Scientist: The target is a bacterial four-helix bundle protein, and the binder is a nanobody directed at a site formed mostly by its helices. Both chains are numbered sequentially, without an antibody scheme.

The target sequence is: MGNFKDLRVWQDAMELVVDIYQICRTDAFARDYGLRDQLQRSAVSIPSNIAEGDERGTNKESIRFFNIAKGSVAETITQLLIAYRVGYLDEKELHQLEEKAEKIRASLKNLIKARKNTSYR

The starting binder is: QVQLVESGGGMVQPGGSLRLSCAASGFTLIDYASSWVRRAPGKGPEWVSTISARGGFTSYADSVKGRFTISRDNAKNTLYLQMNSLKPEDTALYYCTALGVTYDGGKIEPLDYWGQGTQVTVSS

Colleague: Bear in mind that the structures and binding effects, however plausible, are computed rather than measured. Each mutant is built on and compared with the baseline, meaning the best design so far.

Scientist: In the binder's CDR2, neither G55 nor T58 has a steady target contact. Does G55D/T58K make the association less stable?

Colleague: No, predicted stability is about the same, so the baseline stays. D55 forms a salt bridge with target K100 but sits near the like charge of target E15, and the two effects may cancel. K58 finds no lasting partner.

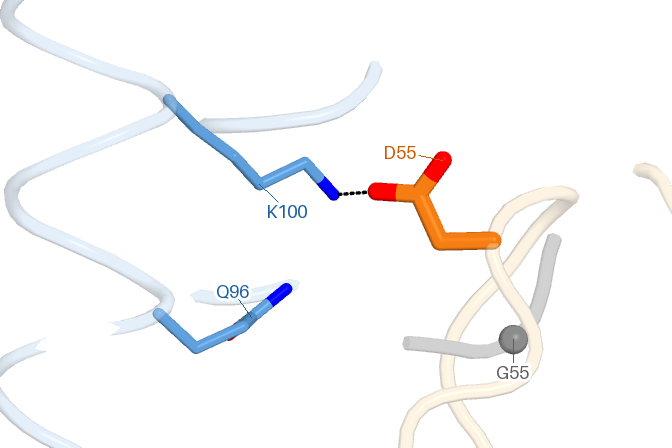
G55D is shown with target Q96 and K100, with the old side chain gray, the new one orange and target residues blue. Only one of the repeated predictions is pictured each time, with dashes for its possible hydrogen bonds; a bond that most other predictions lack is treated as absent in the text.

Scientist: I108 in CDR3 rests against target M14, V44 and P47. How's binding affected by I108S?

Colleague: Negatively, in the prediction. The mutant has no reliable pose, so its contacts are unknown, but small, polar serine probably can't cover that hydrophobic patch as isoleucine does.

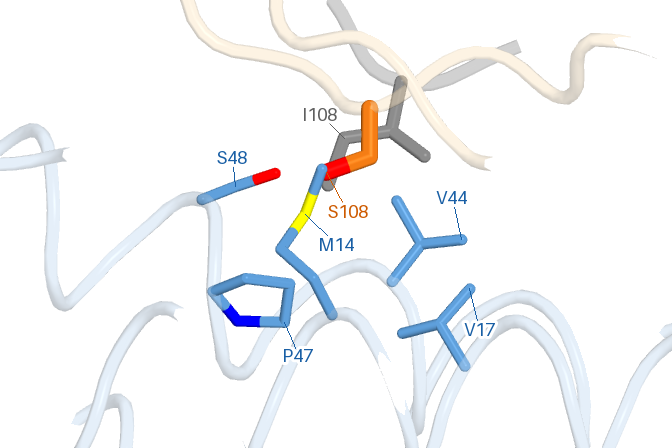
I108S is shown with target M14, V17, V44, P47 and S48.

Scientist: In CDR1, D31 has no consistent contact, while S35 hydrogen-bonds to target Q22. Hypothetically, would D31I/S35Y make binding worse or better?

Colleague: Much worse, as modelled, and the binder's placement becomes uncertain. Tyrosine may be too bulky where serine meets Q22, though the two replacements can't be judged separately.

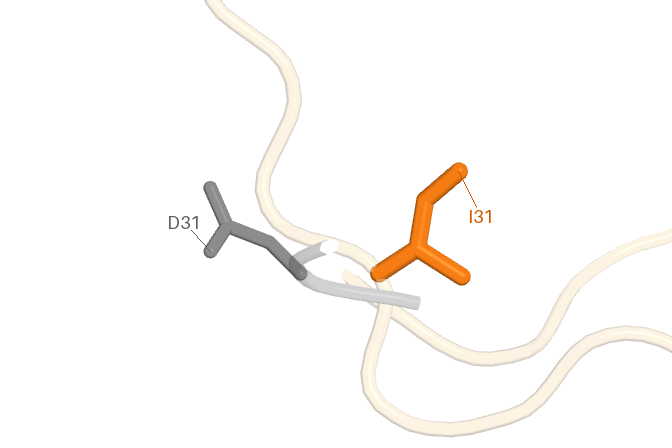
D31I is shown with the mutant laid onto the earlier pose and no target residue near enough to draw.

Scientist: S35K/S59T replaces that same serine, along with CDR2's S59, which grazes target E93. How does it stack up against the baseline?

Colleague: Far behind on predicted binding, again without a dependable pose. Both mutants that enlarge S35 fare badly, which suggests that a small polar group suits the spot beside target Q22, but each carries a second replacement.

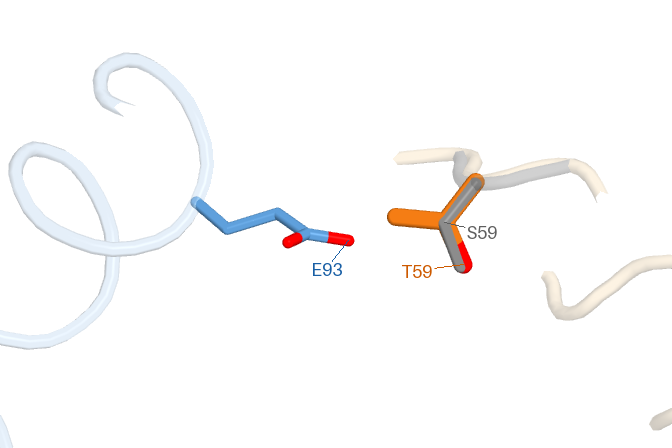
S59T is shown near target E93, with the mutant laid onto the earlier pose.

Scientist: F57 in CDR2 lies against target I23, E93, Q96 and L97, while G55 has no regular partner. Does G55D/F57S make the association less stable?

Colleague: Yes, it's predicted to be far less stable, and no clear arrangement emerges. Since G55D is tolerated alongside T58K, the likelier cause is losing the phenyl ring, which covers the target's nonpolar I23 and L97.

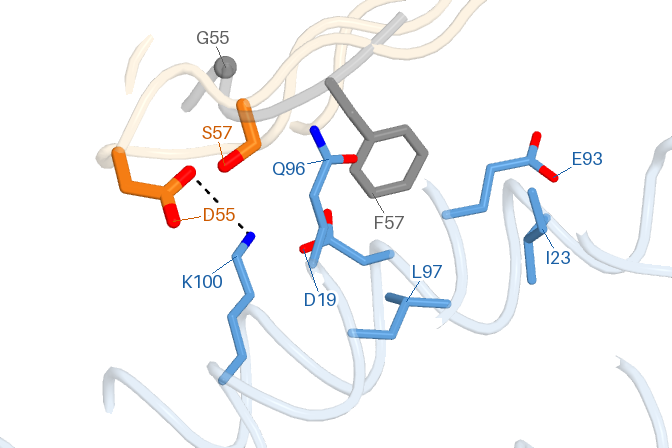
F57S and G55D are shown with target D19, I23, E93, Q96, L97 and K100.

Scientist: V101 in CDR3 sits on target M14 and V18. How's binding affected by V101I?

Colleague: Negatively, by the computation, with no trustworthy pose to inspect. Isoleucine keeps the hydrophobic character and adds just one carbon, so I infer that the space is already snug around valine.

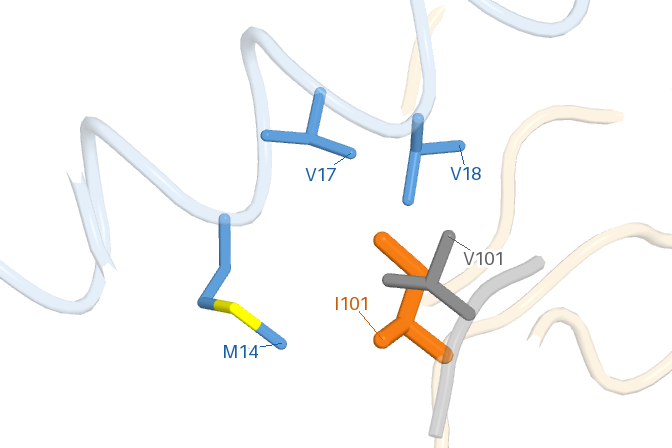
V101I is shown with target M14, V17 and V18.

Scientist: T97, at the start of CDR3, only brushes target R25. Would T97Q make binding worse or better?

Colleague: Much better, according to the prediction, and it becomes the baseline. Q97 hydrogen-bonds to target Q22, and the binder's framework W47 now leans on target R25. The longer polar side chain probably fills space that threonine can't reach. The gain comes even though binder E46 approaches the like-charged target D27.

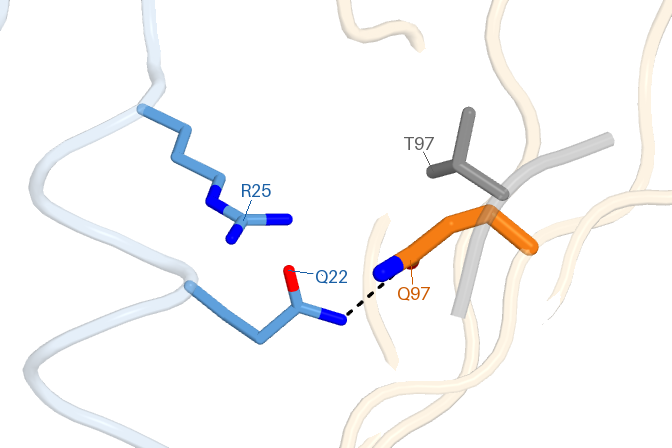
T97Q is shown with target Q22 and R25.

Scientist: In CDR2, G56 now skims target Q96 and K100, and F57 contacts target D19, I23, E93, Q96 and L97. How does G56L/F57Y compare with the baseline?

Colleague: Far behind it in modelled binding, and its pose is unresolved. Leucine may crowd the loop or disfavor a turn that glycine allows, or tyrosine's hydroxyl may be buried without a partner. Either or both could be responsible.

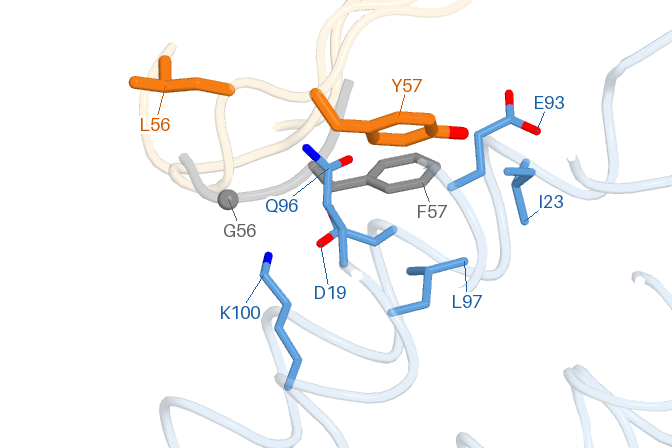
F57Y and G56L are shown with target D19, I23, E93, Q96, L97 and K100.

Scientist: G56Y/Y103F changes that glycine too, plus CDR3's Y103, which nestles against target F4, W10 and A51. Does it make the association less stable?

Colleague: Yes, computed stability drops sharply, leaving no credible pose. Phenylalanine keeps the ring and drops only the hydroxyl, so I suspect the bulk at position 56, as with leucine. Still, this pair can't show that the hydroxyl is dispensable.

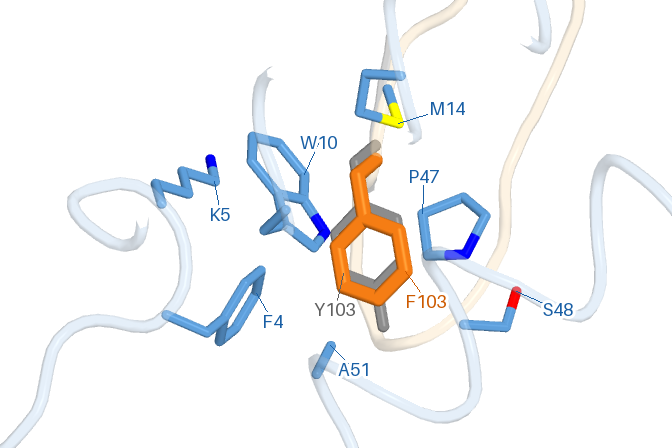
Y103F is shown with target F4, K5, W10, M14, P47, S48 and A51.

Scientist: Binder R54 lies against target E15 and shares a backbone hydrogen bond with it, while binder Q97 bonds to target Q22. How's binding affected by R54K/Q97T?

Colleague: Very negatively, as predicted. K54 still rests on target E15, but T97 makes no bond to target Q22, and binder W47 loses its packing against target R25. Undoing the helpful T97Q could explain the drop, so lysine's share is unclear.

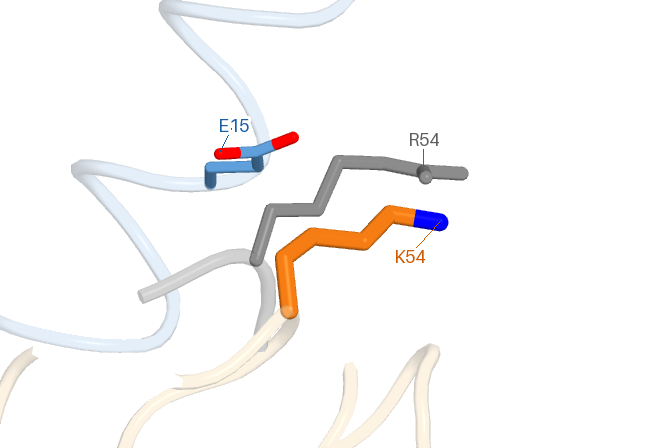
R54K is shown with target E15.

Scientist: G55 in CDR2 has only a glancing contact with target E15. Hypothetically, would G55E make binding worse or better?

Colleague: Much worse, in the model. E55 settles against target K100, while binder R54 loses its backbone bond to target E15 and binder W47 comes off target R25. Charge alone is a poor explanation, given that G55D/T58K is tolerated. The longer glutamate may instead shift how the binder sits.

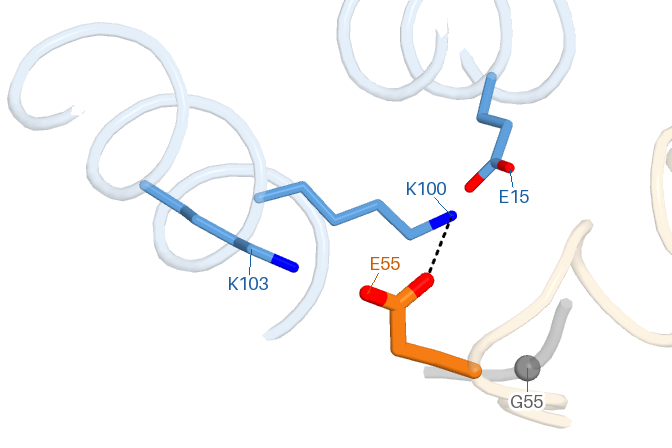
G55E is shown with target E15, K100 and K103.

Scientist: D112 in CDR3 makes a salt bridge with target R25. How does D112W stack up against the baseline?

Colleague: Its expected binding is far behind, and it can't be placed with confidence. Tryptophan removes the negative charge that complements the arginine and adds a large ring, and both probably cost something.

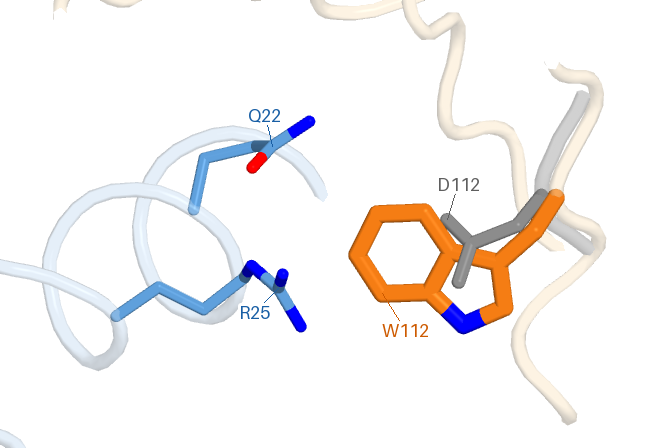
D112W is shown with target Q22 and R25.

Scientist: S34 in CDR1 hardly reaches target Q22. Does S34H make the association less stable?

Colleague: Yes, far less stable by prediction. H34 is equally marginal against Q22, so its own contact doesn't explain this. Backbone hydrogen bonds rearrange along CDR2, and binder W47 loses its hold on target R25, hinting that the larger ring disturbs the binder's own packing.

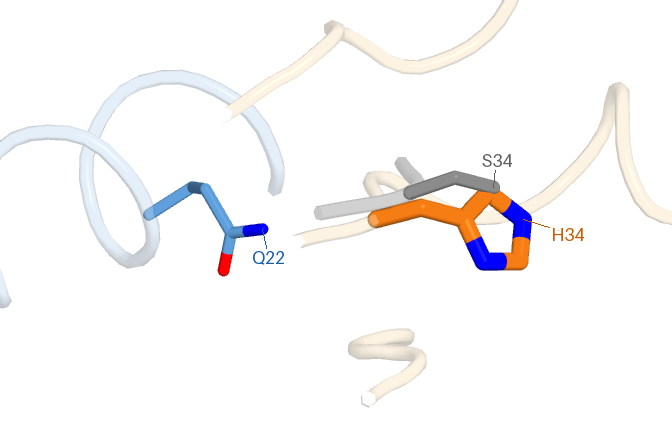
S34H is shown with target Q22.

Scientist: S52 in CDR2 makes only faint contact with target E15, D19 and K100. How's binding affected by S52G?

Colleague: Positively, the prediction says, so S52G joins T97Q in the baseline. G52 itself just grazes target D19, but binder A33 and A53 now both meet target V18, and A33 gains a backbone hydrogen bond to target Q22. Removing the side chain probably lets its neighbors settle closer to the helix.

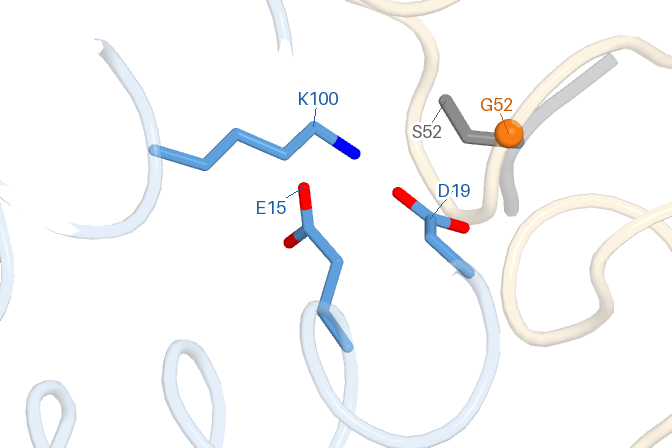
S52G is shown with target E15, D19 and K100.

Scientist: Binder R54 still leans on target E15, and CDR3's P110 on target Y21. Would R54G/P110V make binding worse or better?

Colleague: Better, as computed, and both replacements carry forward. G54 scarcely contacts E15, while V110 keeps the contact with Y21. In CDR3, V101 gains target V17 and Y103 gains target S48, although I108 loses target P47. More flexible loops may seat better, but neither replacement can be credited alone.

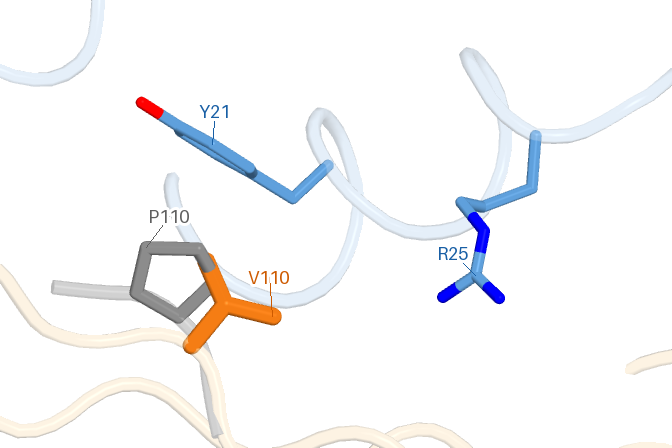
P110V is shown with target Y21 and R25.

Scientist: A53 in CDR2 fits against target E15 and V18, with backbone hydrogen bonds to target D19 and K100. How does A53N compare with the baseline?

Colleague: Behind it on predicted binding. N53 keeps all those contacts, so they don't explain the loss. Perhaps moving a polar amide out of water and against the target's valine carries a cost.

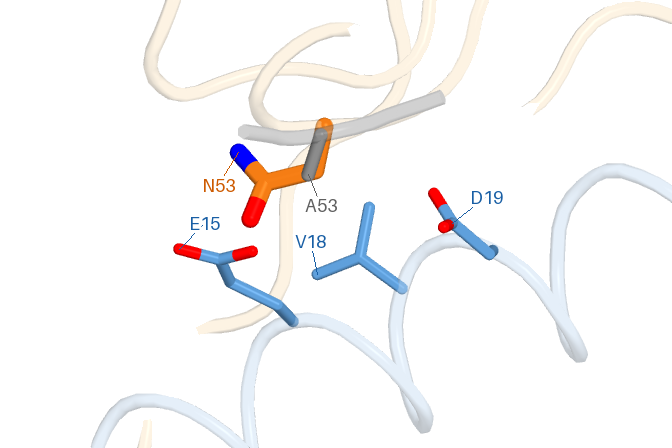
A53N is shown with target E15, V18 and D19.

Scientist: Binder Q97 hydrogen-bonds to target Q22. Does Q97H make the association less stable?

Colleague: No, modelled stability is about the same, and the baseline keeps glutamine. H97 only brushes target Q22 and R25, and binder A33 loses its backbone bond to that glutamine, but binder W47 and T50 now press against it. Packing may make up for the lost hydrogen bonds.

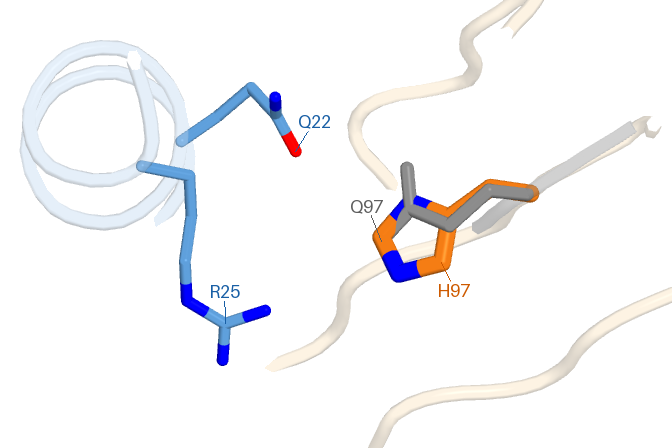
Q97H is shown with target Q22 and R25.

Scientist: Which design is best overall?

Colleague: The one carrying S52G/R54G/T97Q/P110V. It's predicted to bind far better than the starting binder, with a confidently modelled interface.

Its sequence is: QVQLVESGGGMVQPGGSLRLSCAASGFTLIDYASSWVRRAPGKGPEWVSTIGAGGGFTSYADSVKGRFTISRDNAKNTLYLQMNSLKPEDTALYYCQALGVTYDGGKIEVLDYWGQGTQVTVSS

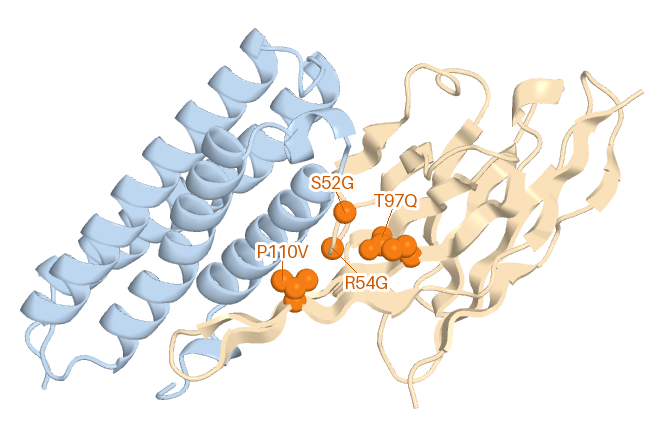
The final complex is shown with the target pale blue, the binder pale orange and side chains that differ from the start as orange spheres.

Scientist: So what does this target want from a binder?

Colleague: The predictions favor closely fitted hydrophobic side chains. In CDR3, that means V101 on target M14, V17 and V18, I108 on target Y21 and V44, V110 on target Y21, and the Y103 ring by target F4 and W10. In CDR2, it means F57 over target I23 and L97.

They also favor polar partners for target Q22, with a small serine at binder position 35 and glutamine or histidine rather than threonine at 97, plus the acidic D112 opposite target R25. CDR2 does best with small residues from 52 to 56, where its backbone can bond to target D19 and K100.

On the same predictions, avoid extra bulk at binder positions 34, 53 and 101, glutamate at 55, serine at 108 and tryptophan at 112. Large residues at 35 or 56 and loss of the ring at 57 also look unfavorable, though that evidence comes only from paired replacements.